The target was the AbrB/MazE/SpoVT family DNA-binding domain-containing protein from Metabacillus idriensis.

Target sequence: MLRFIKEVKLRKNGQILIPSEVRNEFNLKIGNIVKILSEDNSIILTKDKDLKLENESVISQRGSVSIPIEIRKIKKLSENMIFQMGVDKDRKRIYLVPKL

Starting minibinder sequence: MMTEQQRKALEQQIGVIRSFGRDAGRSEAEIDELIEKLKNSPDLNAEVKRILLQLDAEQRRRAQ

This is the structural model for those sequences.
Amino acid sequence: MLRFIKEVKLRKNGQILIPSEVRNEFNLKIGNIVKILSEDNSIILTKDKDLKLENESVISQRGSVSIPIEIRKIKKLSENMIFQMGVDKDRKRIYLVPKL
Amino acid sequence: MMTEQQRKALEQQIGVIRSFGRDAGRSEAEIDELIEKLKNSPDLNAEVKRILLQLDAEQRRRAQ
């Protein structure tokens, strides 16, 4: 079931904090690799190992992931942009839906 | 008046609706109707969430 949890901000270095409640729900630990998908007009974070050849980011000690610069350029993402974070545990996906 | 960044964000919201709508089995006309509802909403950010939650619920019912 899709649920909207929190708003998250794109930080100056291209990082997005994954809130601790979301990390706990998805069993995401510091140092884990998260795949970033951008093909569906949204930014999707997933741990799905079957997705080869996708952009990857390592969860930092603060619980953040970097959005790859290529994605930030293509989607015209800038510092302080706000996303509405949606989560779907059944599909093991985290969605970043831009806020106006 | 919308900025270029706001227009891009709206385009992304619309694209997400199309993706979820197709997964839920909605026709293109029904999806266009949802997009018009978004564009006419006084609170675009709340409306996009409402639409996505609705489409997710429909997709789950179809998958049963």

All structures and binding outcomes described here were computed, and none was measured.

## Trial 1

L53→W was far inferior to the starting design by the score. In binder helix 3, leucine had rested against target L2 and F4, whereas tryptophan reached only target M1. Binder A9 also lost contact with target P98. The indole ring was probably too bulky for the hydrophobic site that leucine had filled. The starting sequence remained the working design.

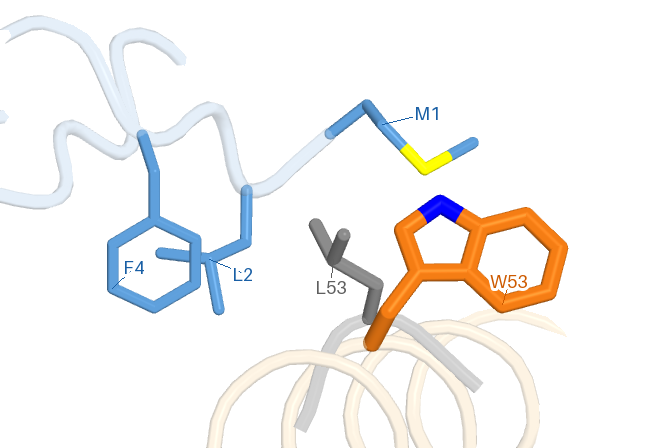
L53→W beside target M1, L2 and F4, with the old side chain in gray, the new one in orange and target residues in blue. The close-ups each come from a single predicted structure, whose polar contacts are dashed; the text goes by what most predictions agree on, which may be fewer bonds.

## Trial 2

N45→D left the score essentially unchanged and was not kept. Like asparagine, aspartate at this helix 3 position lay against target K99 and L100 and hydrogen-bonded to the L100 backbone. Its own backbone gained a hydrogen bond to target Q84. The two side chains are nearly identical in shape, which may explain the tolerance.

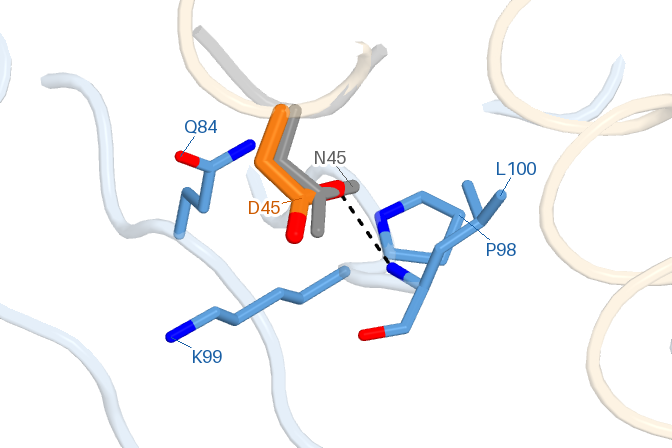
N45→D with target Q84, P98, K99 and L100.

## Trial 3

By the score, A9→S + Q13→E was greatly inferior, and both substitutions were discarded. In helix 1, alanine had touched target P98 and L100, while glutamine had contacted L100 and hydrogen-bonded to the P98 backbone. The variant could not be placed reliably on the target, so its contacts were unknown. Glutamate lacks the amide needed to donate a hydrogen bond to a backbone carbonyl, and serine is more polar than alanine. Either could have contributed.

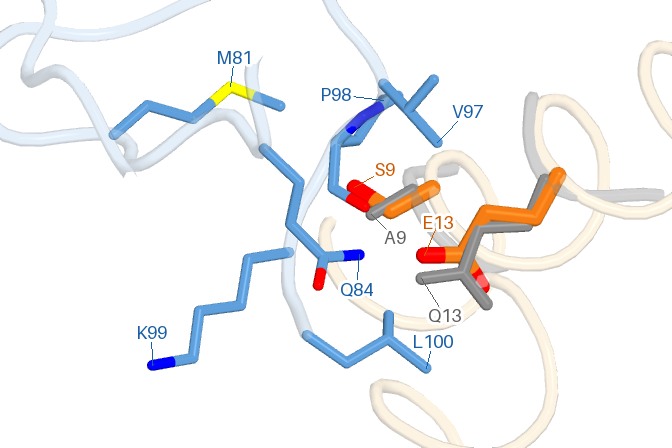
A9→S + Q13→E near target V97, P98, K99 and L100.

## Trial 4

Q6→N + V16→Q, both in helix 1, scored about level with the working design and was not adopted. Position 6 still touched target L100. Glutamine 16 kept valine's contact with target S42, reached V97 and hydrogen-bonded to the L96 backbone. Elsewhere, binder R22 paired with target D40 and binder Q12 gained packing against target K75, but binder L52 left target F4. That loss, or the cost of shielding a polar amide from water, may have offset the gains.

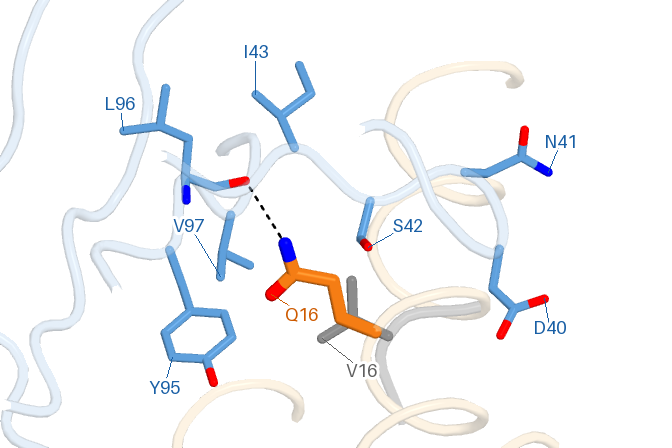
V16→Q with target S42, L96 and V97.

## Trial 5

The score hardly moved with Q5→K + N45→D, and the working design stood. Glutamine 5, early in helix 1, had hydrogen-bonded to target S78, whereas lysine only grazed target S78 and E79. Aspartate 45 behaved as in trial 2, and binder L10 lost contact with target L100. Since N45→D alone had been neutral, the bond to S78 appeared dispensable.

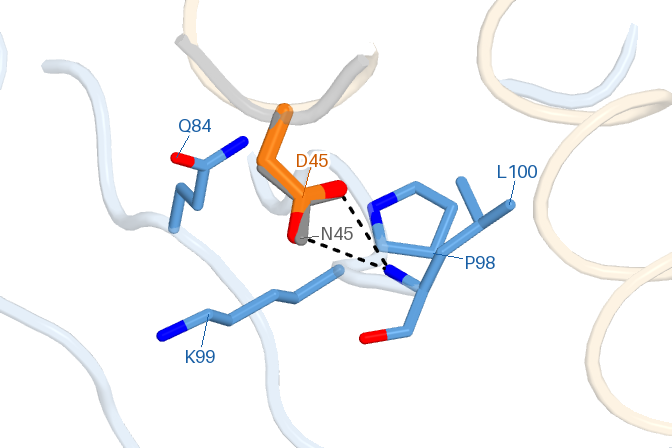
N45→D alongside target Q84, P98, K99 and L100.

## Trial 6

D23→E + Q59→Y was superior by the score and became the working design. Aspartate 23 in helix 1 had made no stable contact, but glutamate, one methylene longer, formed a salt bridge with target R91. In helix 3, tyrosine replaced glutamine's hydrogen bond to that arginine with packing. Binder Q12 also gained packing against target K75, and the binder N45 backbone bonded to target Q84. Arginine pairs well with both carboxylates and aromatic rings, so either substitution or both may have helped.

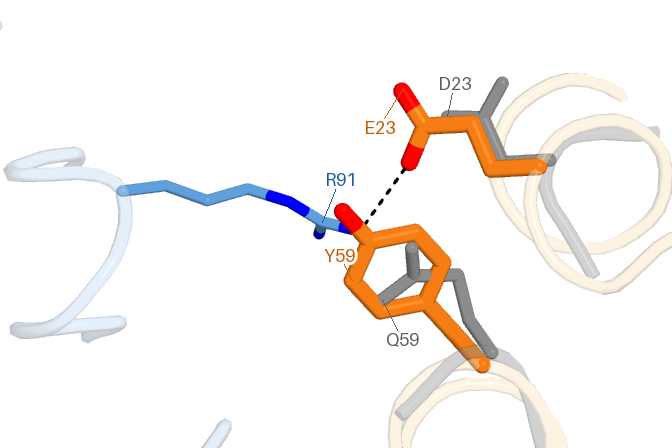
D23→E + Q59→Y with target R91.

## Trial 7

K49→R + Y59→P proved far inferior by the score and was rejected. Arginine 49 in helix 3 preserved lysine's packing on target F4 and Q84 and its hydrogen bond to Q84. Proline 59 lost tyrosine's contact with target R91. Although binder L52 gained target V97, binder A9, L10 and Q12 lost packing against target P98, L100 and K75, respectively. Proline disrupts helical hydrogen bonding and was the likelier cause, but it was not tested alone.

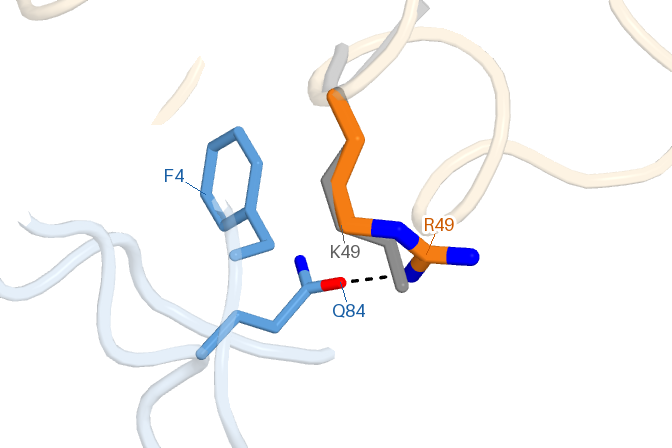
K49→R with target F4 and Q84.

## Trial 8

Q12→I gave a design superior by the score, and it was carried forward. Glutamine in helix 1 had touched target N41, K75 and P98 and hydrogen-bonded to the K75 backbone. Isoleucine gave up that bond and N41, kept the packing on K75 and P98, and reached target I43. Binder F20 also met target R91, and binder R22 formed a salt bridge with target D40. This single substitution suggested that nonpolar packing among I43, P98 and the aliphatic part of K75 was worth more than the hydrogen bond.

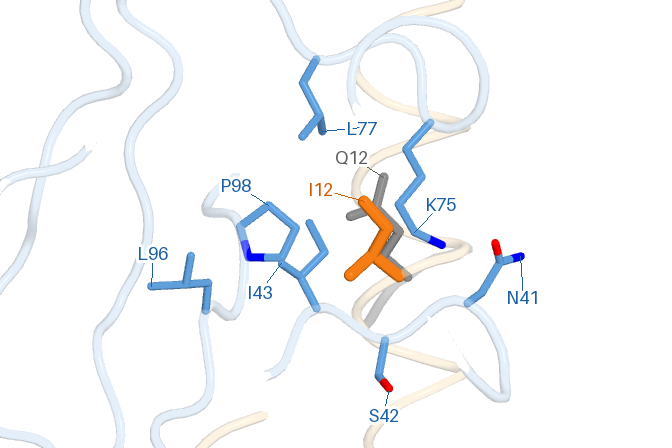
Q12→I among target N41, I43, K75 and P98.

## Trial 9

With N45→D + K49→I, the score was about the same, and the pair was set aside. Aspartate reproduced asparagine's contacts with target Q84, K99 and L100. Isoleucine 49 still lay against target F4 and Q84 but could not make lysine's hydrogen bond to Q84. Binder I12 lost target I43. Position 49 therefore seemed to need neither a positive charge nor that bond, provided its packing remained.

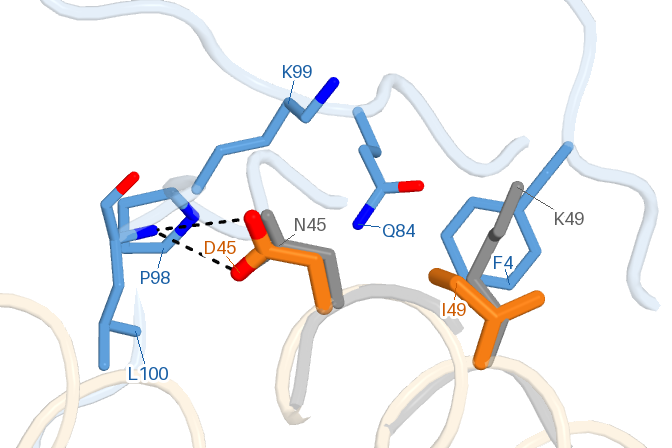
N45→D + K49→I with target F4, Q84, K99 and L100.

## Trial 10

L10→F + G15→S, both in helix 1, was inferior by the score and was dropped. Phenylalanine touched target L100, as leucine had. Glycine 15 had only brushed target D40, while serine pressed against target N41. Binder K8, I12 and F20 lost their contacts with target K75, I43 and R91, respectively. Added bulk at either position may have shifted the helix.

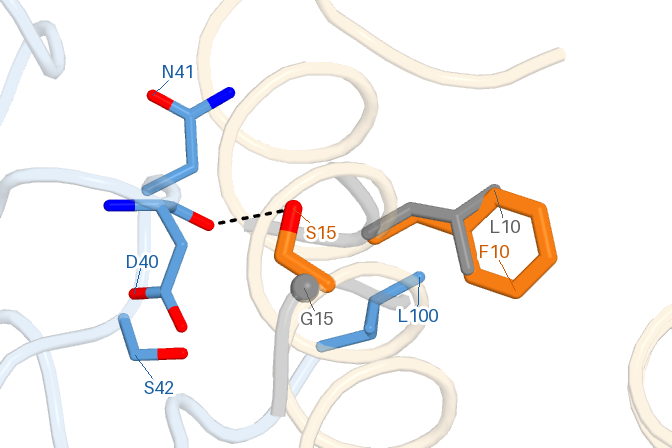
L10→F + G15→S with target D40, N41 and L100.

## Trial 11

S19→V + K49→I emerged as superior by the score, and both substitutions entered the working design. Serine 19 in helix 1 had scarcely reached target D40, whereas valine packed against it. Isoleucine 49 again kept target F4 and Q84 without the hydrogen bond, presenting a hydrocarbon surface suited to the F4 ring. The neutral result of trial 9 hinted that valine's closer fit mattered, but S19→V was never isolated.

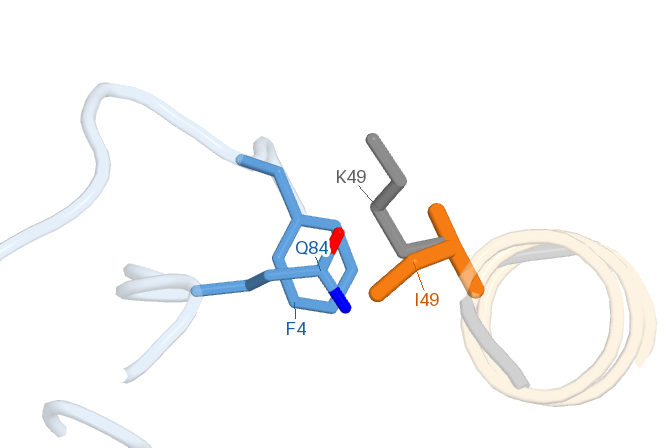
K49→I against target F4 and Q84.

## Trial 12

D56→E + R60→Q, late in helix 3, was inferior to the working design by the score and was not retained. Glutamate 56 kept aspartate's packing and backbone hydrogen bond at target L2 and its salt bridge with target R91. It also reached target M1, but now lay near the negative charge of target D90 as well as D88. Arginine 60 had packed on M1 and formed salt bridges with both aspartates, whereas glutamine only skimmed M1 and D90. Binder F20 lost R91. Poorer charge matching at this acidic patch was a plausible cause.

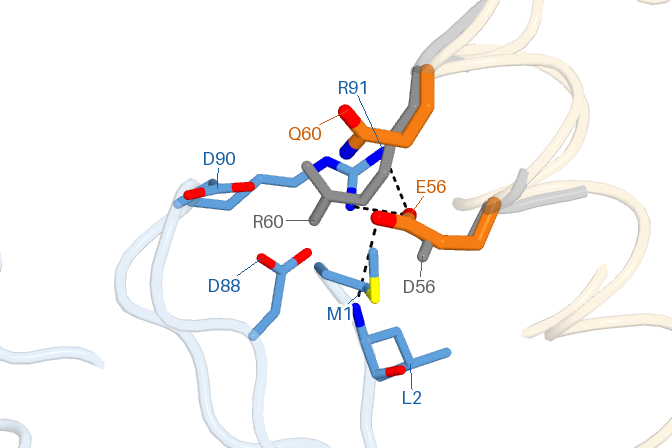
D56→E + R60→Q with target M1, L2, D88, D90 and R91.

## Trial 13

The score rated G15→N + V19→Y inferior, so the working design was unchanged. Asparagine 15 packed against target D40 and N41, where glycine had made only glancing contact with D40 and S42. Tyrosine 19 exchanged valine's D40 contact for packing on target I44 and a hydrogen bond to target R93. Binder Q6 gained target L100, but binder I12 lost target I43 and K75, binder F20 lost target R91, and binder K8 approached the similarly charged target K76. The larger side chains probably displaced helix 1.

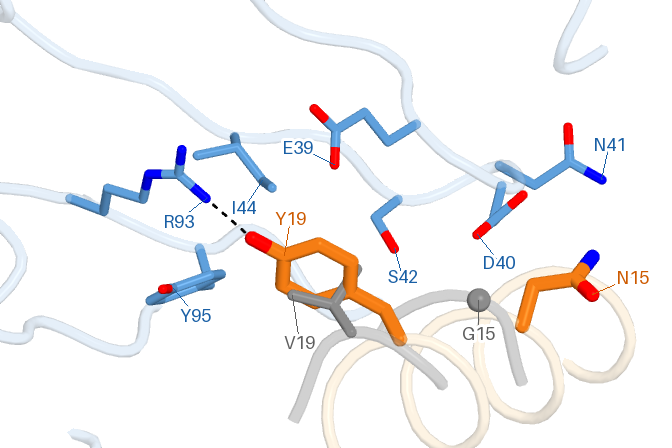
G15→N + V19→Y near target D40, N41, I44 and R93.

## Trial 14

R22→K + R60→H was comparable to the working design by the score and was not taken up. Lysine 22 in helix 1 preserved the salt bridge with target D40. Histidine 60 kept target M1 and replaced arginine's two salt bridges with a hydrogen bond to target D90, while removing the charge clash with target R91. Binder E4 paired with target K76, and binder R18 and V19 gained target D40 and E39, respectively. These changes may have balanced out, so the salt bridges at position 60 did not appear essential.

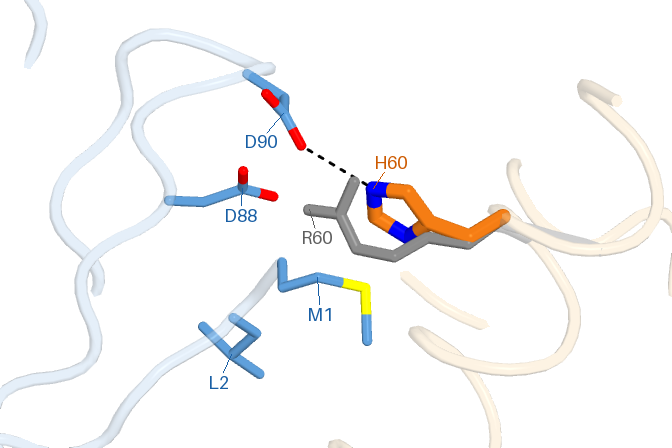
R60→H with target M1, D88 and D90.

## Trial 15

M2→V + G15→I was far inferior by the score, and neither substitution was kept. Methionine in the binder's N-terminal loop had touched target L100, and the shorter valine made no lasting contact. Isoleucine 15 met target N41. Binder Q6 gained L100, but binder I12, F20 and R22 lost target I43, R91 and D40, respectively. All three replacements of glycine 15 had now touched N41 and coincided with the same I12 and F20 losses. This suggested little room there, although each came with a second substitution.

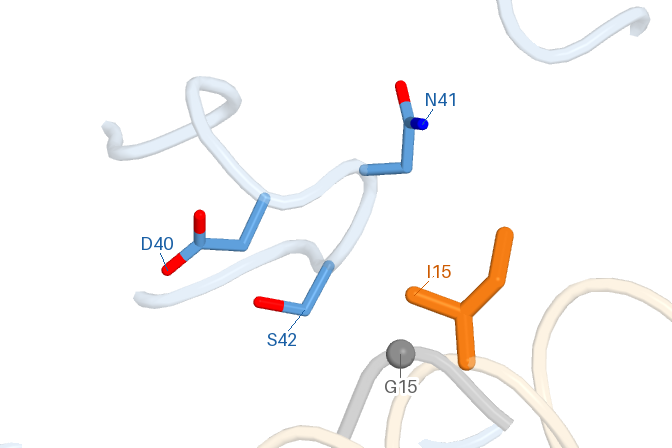
G15→I beside target D40, N41 and S42.

## Trial 16

By the score, I12→M + D56→E was much inferior and was discarded. Methionine 12 kept target I43 and P98 but traded K75 for N41 and L77. Glutamate 56 touched target M1 and L2 and stayed near D88, yet lost both the L2 backbone hydrogen bond and the R91 salt bridge. Binder Q5 and F20 lost target M81 and R91, respectively, and binder R60 no longer lay near R91. The longer, more flexible side chains may have fitted less well, though their effects could not be separated.

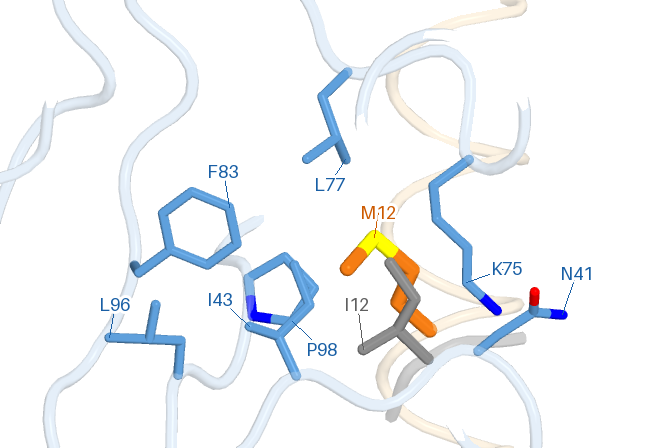
I12→M with target N41, I43, K75, L77 and P98.

## Final design and target preferences

The best design was that of trial 11, carrying Q12→I + S19→V + D23→E + K49→I + Q59→Y. It was far superior to the start by the score, and its interface was predicted with confidence.

Final sequence: MMTEQQRKALEIQIGVIRVFGREAGRSEAEIDELIEKLKNSPDLNAEVIRILLQLDAEYRRRAQ

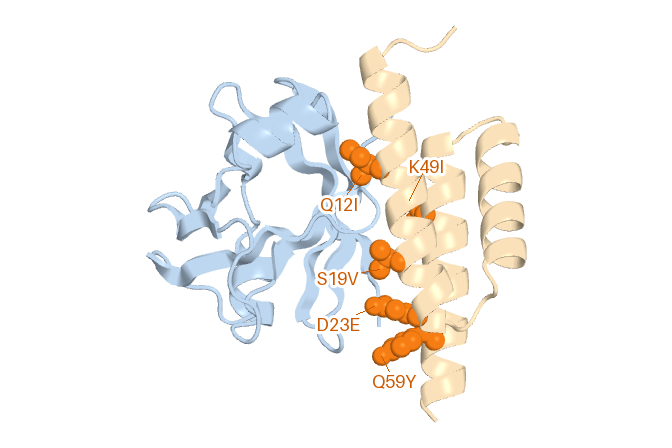
The whole final complex, with the target in pale blue, the binder in pale orange and side chains that differ from the start as orange spheres.

The predictions favored nonpolar side chains of moderate size at two sites. In helix 1, isoleucine 12 packed among target I43, K75 and P98, the only gain traced to a single substitution. In helix 3, I49, L52 and L53 covered target F4, with L53 also meeting L2. Binder A9 and Q13 held the target's P98 and L100, and changing them together was strongly disfavored.

Around target R91, the preferred design placed aromatic rings at binder positions 20 and 59 and acids at 23 and 56, with E23 also pairing with target R93. Target D40 was met by a compact valine at binder position 19 and a positive side chain at 22. Binder positions 5, 6, 16, 45 and 60 accepted at least one polar replacement.

The predictions argued against tryptophan at binder position 53. With less certainty, because they came in pairs, they also disfavored anything larger than glycine at 15, methionine at 12, tyrosine at 19, glutamate at 56, glutamine at 60 and proline at 59. Added hydrogen bonds did not reliably help, and every improved design kept the existing hydrophobic packing while extending it.